The target is a stage 0 sporulation protein A homolog from Lachnospiraceae, or possibly one domain of it: MVNIAICDDDRKAGQAIKSVTEICCRKVKGLYGLKVFEKSSQLLYEVEEGGRFDILILDIELPRTDGMALAEKVKSFLPDVIVIFVTAYEKYVYESFKVGPYRFVPKTQMDSMLPSALEGALRLAAEQEGRFYVVENRKILEKIPVKSIAYIWHQGKYAYIEKTDGGSIKVRKSLKQVFAELPAEDFVWVDRGYIAGLLHIERIAGNEVILTNGIRLSVSQDRLADLKGQVRAYWMERG

Our starting design is a minibinder of 80 residues: NSSSSSSLSERERRKKERHQDFQMQKLQALFKKAEGNEELQKKIAKLALETQKAFDEGKDIEEVFEESMKKIEALKKELQ

This is the structural model for those sequences.
């Protein structure tokens, strides 16, 4: 569930931002929460009381507190919060950069720029929530970053999750079960014996997949063309 | 089929978004390195907004990206 806070002391502007946000959220499958705050003190109070937000849409000019100071304070409680500044004045872009916002949106261009900014923020928020894989065995319960998984293989009753740092975690699951639990867009079957993280594939040469850590995984001749196609598609999307 | 069309359009939006994210990250990093040089920091922030607008105006994604990278490199030279 992605939670969004809007803070703007102008009721009309706040409702316009809300309307655009609702349209963007309805295009994304999943649950979202949306709260509109007319006062910075109300937003800050809710965050201090344990309220959690993934996306923060702020007007820079708020009474008694500029939106930049508010964003910094909220980030101290919510370090992963995605900040979008919306303002009537482009002159504030310099000051806003000190906060490190995800996007800056002039109110005069809100209809064209805010939907794009929100689509990106919603995707990033969803990726932040789906970025960990939970592993549990008799000795350990651990959240591991999905990006840290280089490849996965199977021996006996166990799947072995090999991390980029050289760490290995075994789970009593089939490779098929593990693959079903991972983000499908980030992993590929090399063959029946191996799953590789697409991020970590450096090249395919002959009948081998070569990972960035130097590991080589054999690929059957029948699999090779399809695997090359999947890897090529992934690389084209990442630029 | 309409789903095939949607896939290509979605790929283009994803490509634009990744380029925007990369450019913003580069400019944020450069902004931090330029601490103490207010004039340079203002140029960096202005470039970030201009680049964001260019991407959103439907200009060619690769041309916007290449043009922005050239401007970033020029700003890096001013930092030295």
């Amino acid at each position: 569930m992605v939670n969004i806070a809007i803070c703007d002391d102008d009721r009309k502007a706040g409702q316009a931002i809300k309307s655009v946000t609702e349209i963007c959220c309805r295009k994304v499958k999943g649950l979202y929460g949306l709260k509109v705050f007319e006062k910075s003190s109300q937003l800050l109070y809710e965050v201090e009381e344990g309220g959690r937000f993934d996306i923060l849409i702020l007007d820079i000019e708020l009474p008694r507190t500029d939106g930049m100071a508010l964003a910094e304070k909220v980030k101290s409680f919510l370090p992963d919060v995605i900040v979008i500044f919306v303002t009537a004045y482009e002159k504030y872009v310099y000051e806003s950069f000190k906060v490190g916002p995800y996007r800056f949106v002039p109110k005069t261009q809100m209809d064209s720029m805010l939907p794009s900014a929100l689509e990106g923020a919603l995707r990033l928020a969803a990726e932040q929530e789906g970025r960990f894989y939970v592993v549990e065995n008799r000795k350990i319960l651990e959240k591991i970053p999905v990006k840290s998984i280089a490849y996965i293989w199977h021996q006996g009753k166990y799947a072995y999750i090999e991390k980029t740092d050289g760490g290995s975690i075994k789970v009593r699951k089939s490779l098929k079960q593990v693959f079903a639990e991972l983000p499908a867009e980030d992993f590929v079957w090399v063959d029946r014996g191996y799953i590789a993280g697409l991020l970590h594939i450096e090249r395919i040469a002959g009948n081998e997949v070569i990972l960035t850590n130097g590991i080589r995984l054999s690929v059957s001749q029948d699999r090779l063309a399809d695997l090359k196609g999947q890897v090529r598609a992934y690389w084209m999307e990442r630029g | 089929n309409s789903s095939s069309s949607s896939s290509l359009s979605e790929r283009e939006r994803r490509k634009k978004e990744r380029h925007q994210d990369f450019q913003m990250q580069k400019l944020q990093a450069l902004f931090k390195k330029a601490e103490g040089n207010e004039e340079l920091q203002k140029k960096i922030a202005k470039l970030a907004l201009e680049t964001q607008k260019a991407f959103d105006e439907g200009k060619d994604i690769e041309e916007v990206f290449e043009e922005s990278m050239k401007k970033i490199e020029a700003l890096k030279k001013e930092l030295q």

The binder lays two helices across the site. At one end, the target's Tyr94 and Phe97 meet the binder's Phe31, Ala45 and their neighbours. In the middle lie the target's Tyr102, Arg103 and Phe104, and beyond them a target helix carries Met113, Ser116 and Arg123. Residues numbered above 80 always belong to the target, and every mutation is in the binder.

All structures here are computed, and each effect comes from comparing predicted interfaces, with nothing measured. Each mutant is built on, and judged against, the best design so far, the incumbent.

We begin with isoleucine in place of Ala48 and tyrosine in place of Gln52, and predicted affinity falls. Ile48 still touches the target's Phe97. Tyr52 hydrogen-bonds to the backbone of Tyr102, but gives up the glutamine's bond to the Phe104 backbone and its contact with Met113. Either larger side chain may fit poorly.

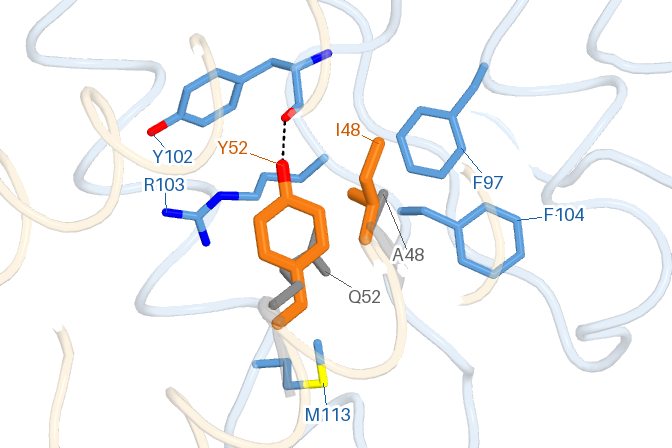
Tyr52 and Ile48 near the target's Phe97, Tyr102, Arg103, Phe104 and Met113, with old side chains gray, new ones orange and target residues blue. Here and below, any dashes link polar atoms that lie close in one sampled model; the text goes by what most predictions agree on, which may be fewer bonds.

Tyrosine in place of Asp21, with leucine in place of Phe31, is predicted to be severely damaging. The mutant has no reliable placement on the target, so we can read only what is removed: an aspartate paired with Arg103 and hydrogen-bonded to Tyr102, and a ring lying against Tyr94, Phe97 and Lys98.

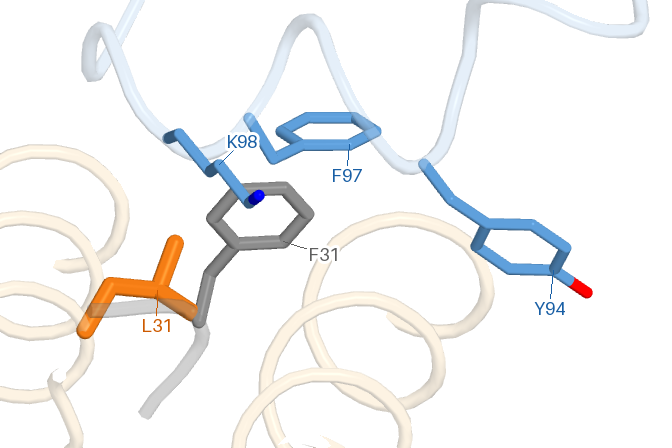
Leucine in place of Phe31, with the target's Tyr94, Phe97 and Lys98.

With asparagine in place of Glu38 and glutamine in place of Leu49, the mutant scores below the incumbent. Both amides find hydrogen bonds, to Tyr94 and Glu90 respectively. But position 49 loses Phe104, and the binder's Lys53 loses its salt bridge to Glu90. The new bonds probably do not repay those losses.

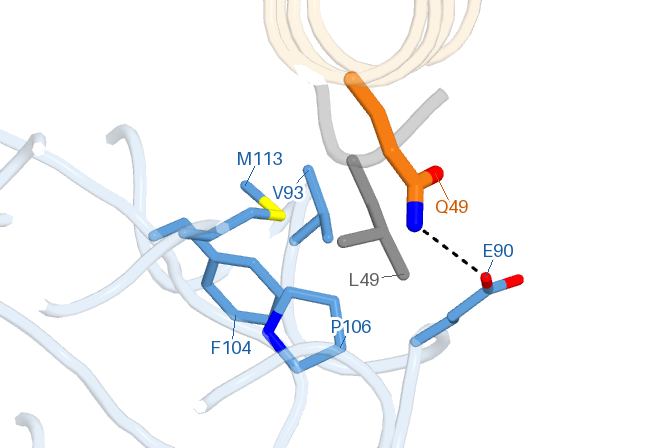
Glutamine in place of Leu49, among the target's Glu90, Val93, Phe104, Pro106 and Met113.

Next come phenylalanine in place of Ser5 and leucine in place of Glu17, and predicted affinity rises. Phe5, in the N-terminal loop, makes no lasting contact. Position 17 trades a salt bridge with Arg123 for leucine's contact with Glu119 and Gly120. Glycine leaves a helix surface open, which may suit a nonpolar partner. Both mutations enter the incumbent.

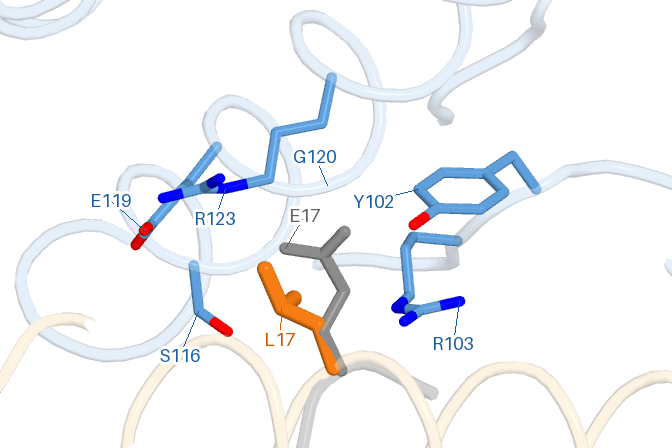
Leucine in place of Glu17, with the target's Ser116, Glu119, Gly120 and Arg123.

Tryptophan in place of Gln20 and histidine in place of Leu27 give a mutant predicted to bind much more weakly. His27, like the leucine, only grazes Phe97. Trp20 settles against Tyr102 and Arg103, but the binder shifts and Asp21 loses its salt bridge to Arg103. The bulky ring may be displacing a better interaction.

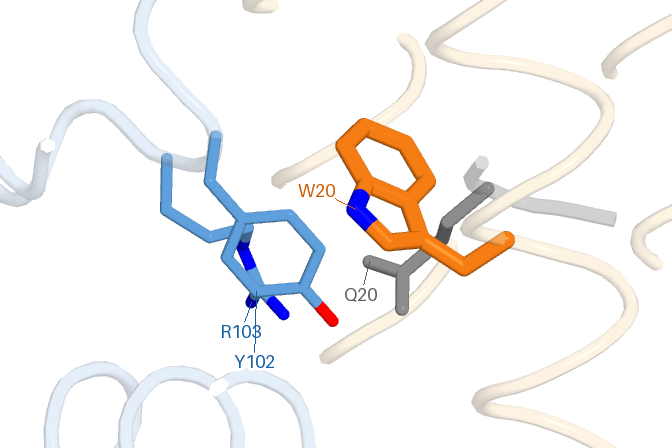
Tryptophan in place of Gln20 beside the target's Tyr102 and Arg103, with the old binder overlaid on the new pose.

Leucine in place of Ser2, with glutamine in place of Ser6, is predicted to be advantageous. Leu2 has no stable partner, but Gln6 reaches Pro115, and Phe5 now rests against Pro115, Ser116 and Glu119. The loop appears to have become an extension of the interface. We carry both mutations forward.

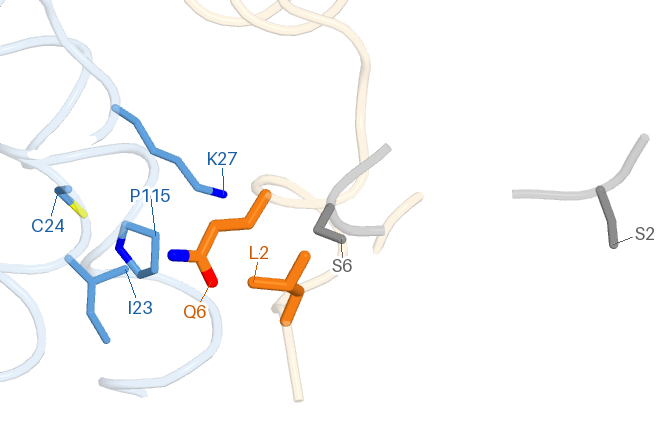
Gln6 and Leu2, with the target's Ile23, Cys24, Lys27 and Pro115.

Now leucine in place of Phe31 returns, alongside phenylalanine in place of Ile44, and the mutant scores far below the incumbent. Again no dependable binding position emerges. Ile44 had no regular target contact, so the shared loss of the ring at 31 is the natural suspect, although that mutation is never tested alone.

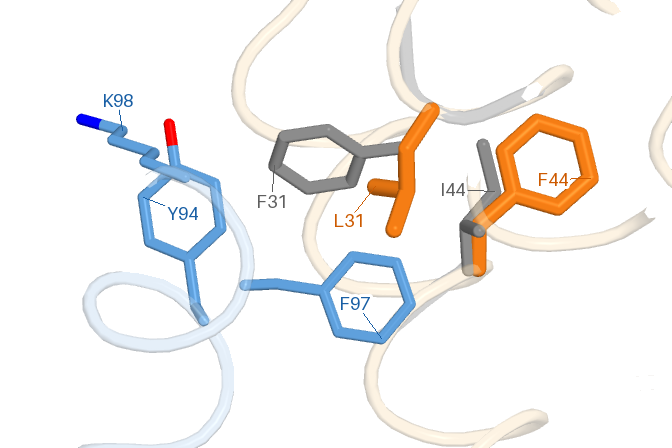
Leu31 and Phe44 near the target's Tyr94, Phe97 and Lys98, with the mutant overlaid on the earlier design's pose.

Methionine in place of Gln28 and asparagine in place of Asp56 are predicted to be tolerated. Met28 loses a hydrogen bond to the Pro101 backbone, but keeps Phe97 and adds Gly100. Asn56, shaped much like aspartate, preserves the bond to Ser116 and also touches Ser112. With no clear gain, the incumbent stays.

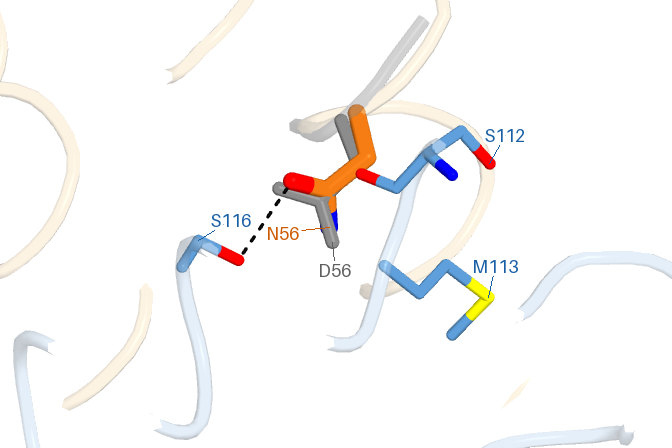
Asparagine in place of Asp56, beside the target's Ser112, Met113 and Ser116.

With tyrosine in place of Glu10 and threonine in place of Leu49, predicted affinity falls sharply. Tyr10 exchanges a salt bridge to Arg123 for contact with Glu237. Leucine spanned Glu90, Val93, Phe104 and Pro106, whereas the shorter threonine scarcely reaches Val93. As with glutamine here, the Lys53 salt bridge goes too, suggesting that this patch prefers a sizeable nonpolar side chain.

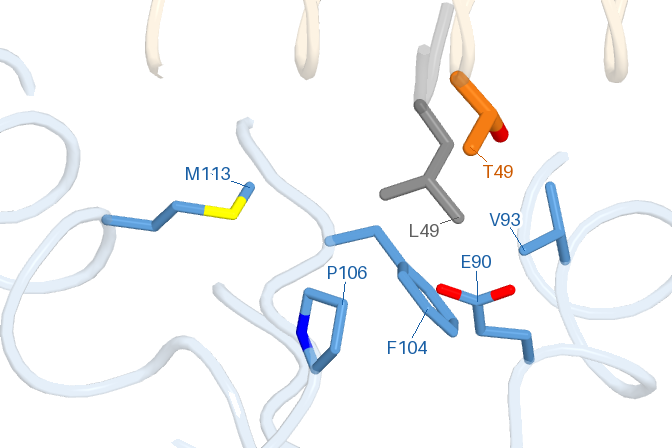
Threonine in place of Leu49, with the target's Glu90, Val93, Phe104 and Pro106.

Glutamine in place of Asp21, together with threonine in place of Asp56, is predicted to bind far more weakly. Uncharged Gln21 loses both Arg103 and Tyr102, and Thr56 no longer hydrogen-bonds to Ser116. Phe5 and Gln6 also leave Pro115. Polar links go on both helices at once, so we cannot divide the blame.

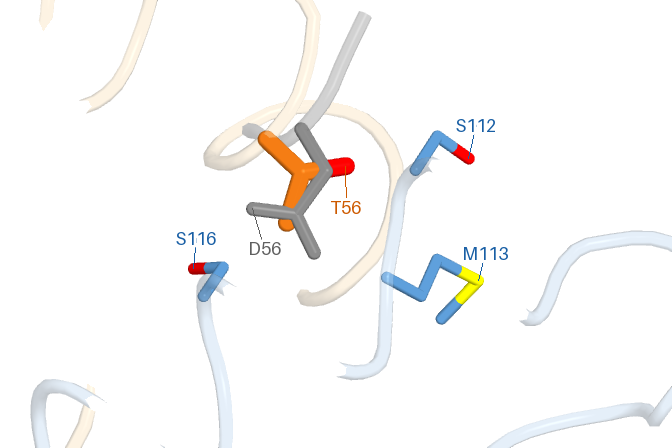
Threonine in place of Asp56, near the target's Ser112, Met113 and Ser116.

Histidine in place of Arg13 and lysine in place of Arg14 are predicted to be very damaging. His13 keeps a hydrogen bond to Glu119 but not the salt bridge, and Lys14 leaves Arg123. Relieving the like-charge proximity to Arg123 might seem helpful, but the binder's loop also loses Pro115, which may matter more.

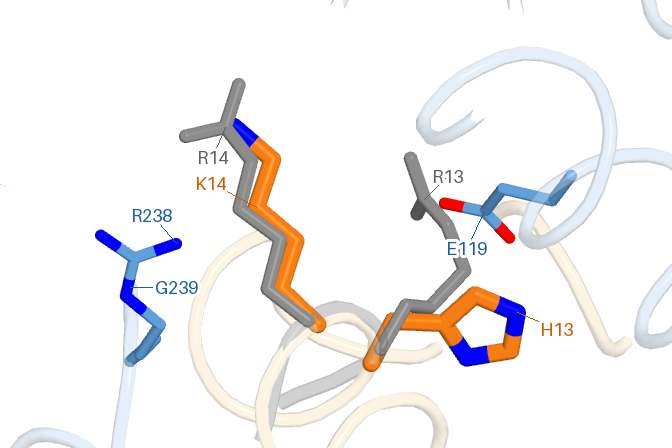
Lys14 and His13 with the target's Glu119, Arg238 and Gly239, the old binder overlaid on the new pose.

At the same positions, lysine in place of Arg13 and glutamate in place of Arg14 score far below the incumbent. The charges look well matched, with Lys13 pairing with Glu119 and Glu14 with Arg123. Yet Phe5 comes away from the target helix. Perhaps the arginines help position the loop, since the local contacts do not explain the result.

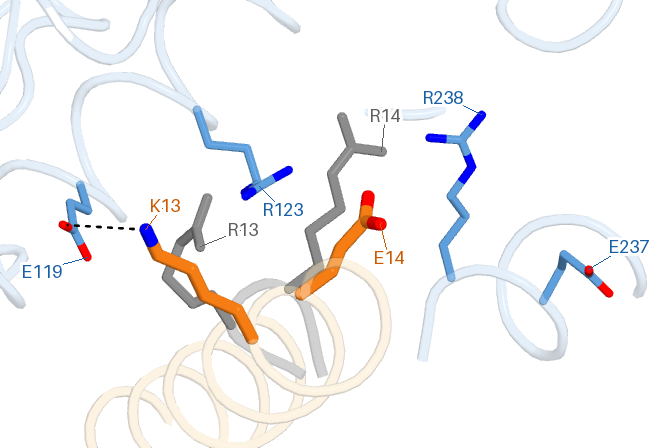
Glu14 and Lys13, with the target's Glu119, Arg123, Glu237 and Arg238.

Lysine in place of Arg11, with asparagine in place of Asp56, leaves predicted affinity essentially unchanged. Neither residue at 11 engages the target, and Asn56 again holds Ser116 and Met113. The negative charge at 56 seems dispensable, but the mutant is not adopted.

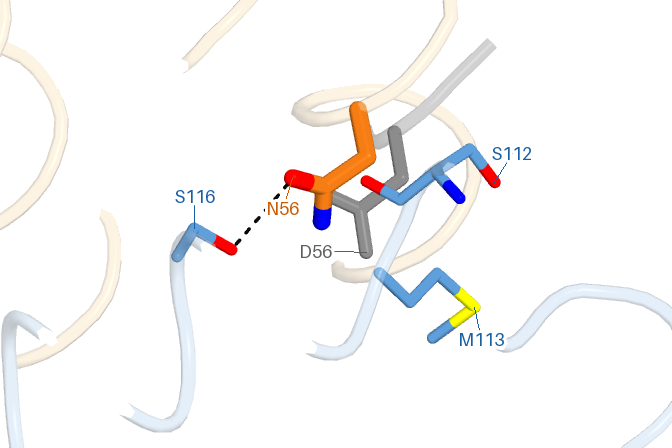
Asparagine in place of Asp56, facing the target's Ser112, Met113 and Ser116.

For arginine in place of Lys42 and valine in place of Ala48, predicted affinity falls a long way. They keep their respective partners, Tyr94 and Phe97, but the binder shifts and Phe5 loses its hold. Both mutants with a branched residue at 48 score lower, which hints at little room beside Phe97, though neither isolates the effect.

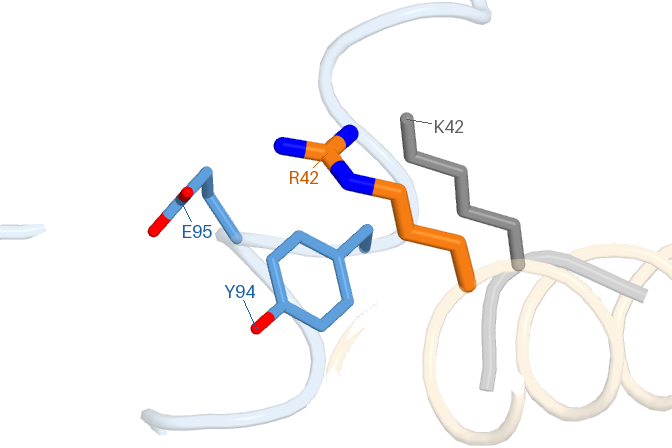
Arginine in place of Lys42, beside the target's Tyr94 and Glu95.

Asparagine in place of both Gln25 and Asp56 scores about level with the incumbent, which we keep. Asn25 merely brushes Gly239, and the binder's Gln41 loses a hydrogen bond to Tyr94. Asn56 once more retains the bond to Ser116, consistent with shape and hydrogen bonding mattering more than charge here.

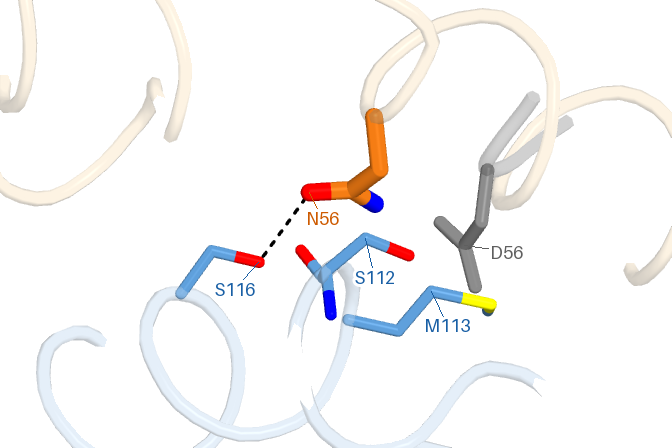
Asparagine in place of Asp56, with the target's Ser112, Met113 and Ser116.

A mutant with isoleucine in place of Leu17 and asparagine in place of Lys53 is predicted to bind more weakly. Ile17 keeps Glu119 and Gly120 but misses Ser116. Asn53 hydrogen-bonds to Gln109 while giving up the salt bridge to Glu90, and Asp56 switches its bond from Ser116 to Ser112. Either mutation could account for the cost.

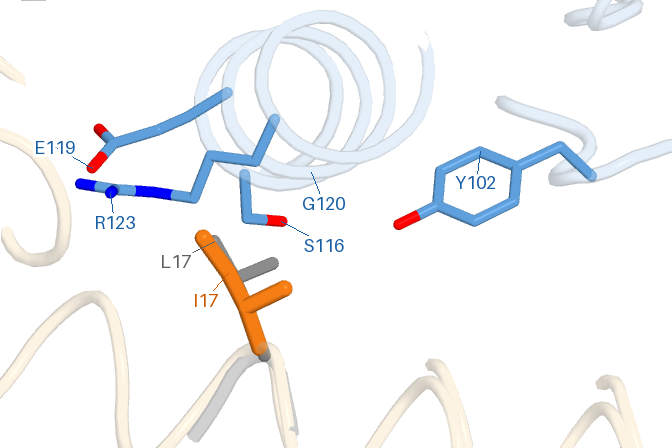
Isoleucine in place of Leu17 near the target's Ser116, Glu119 and Gly120, with the old binder overlaid on the new pose.

With proline in place of Ser4 and phenylalanine in place of Lys16, the mutant scores above the incumbent. Pro4 stays off the target, though it may stiffen the loop. Phe16 lies against Ser116, where lysine had no lasting contact, and Gln20 gains a hydrogen bond to Arg103. These gains plausibly outweigh Met24 leaving Phe97 and Ala45 leaving Val93. Both mutations are kept.

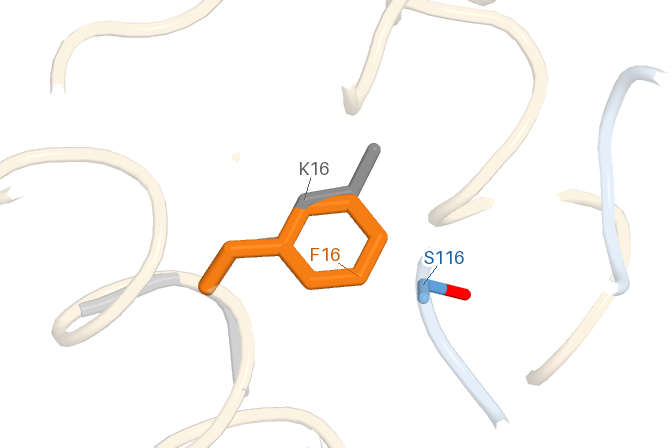
Phenylalanine in place of Lys16 beside the target's Ser116, with the old binder overlaid on the new pose.

Histidine in place of Ala29 and phenylalanine in place of Gln41 are predicted to be strongly damaging. His29 finds no partner. Phe41 keeps Tyr94 and adds Lys98, but Phe31 loses Tyr94, Gln28 loses Phe97, and Asp21 loosens against Tyr102. The new ring may be competing with Phe31 for the same surface.

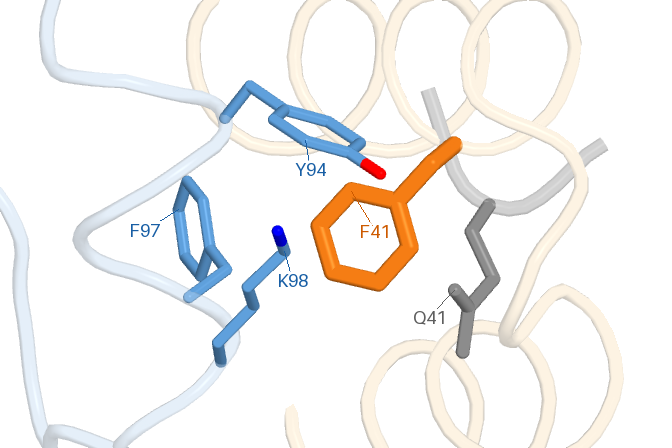
Phenylalanine in place of Gln41, with the target's Tyr94, Phe97 and Lys98.

The best design overall therefore carries Leu2, Pro4, Phe5, Gln6, Phe16 and Leu17. It scores far above the start, with a confidently predicted interface, and its sequence is: NLSPFQSLSERERRKFLRHQDFQMQKLQALFKKAEGNEELQKKIAKLALETQKAFDEGKDIEEVFEESMKKIEALKKELQ

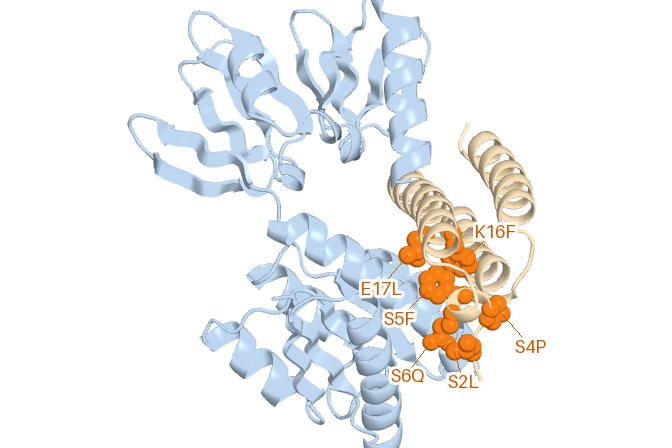
The final complex, with the target pale blue, the binder pale orange and side chains that differ from the start as orange spheres.

So what does this target want? Because the mutations come in pairs, each preference is an inference. The predictions favor an aromatic ring at binder position 31 against Tyr94 and Phe97, a small residue at 48, and leucine at 49 over Val93, Phe104 and Pro106. Around these they favor Asp21 for Tyr102 and Arg103, Gln52 for the Phe104 backbone, Lys53 for Glu90, and aspartate or asparagine at 56 for Ser116.

The predicted gains gather on the target helix from Pro115 to Gly120, covered by the binder's nonpolar Phe5, Phe16 and Leu17 together with Gln6, and with Arg13 and Arg14 best left in place. The predictions disfavor large rings at 20, 41 and 52, branching at 48, polar residues at 49, and loss of the charge at 21, and a new hydrogen bond or salt bridge does not appear to compensate when established contacts are pulled apart.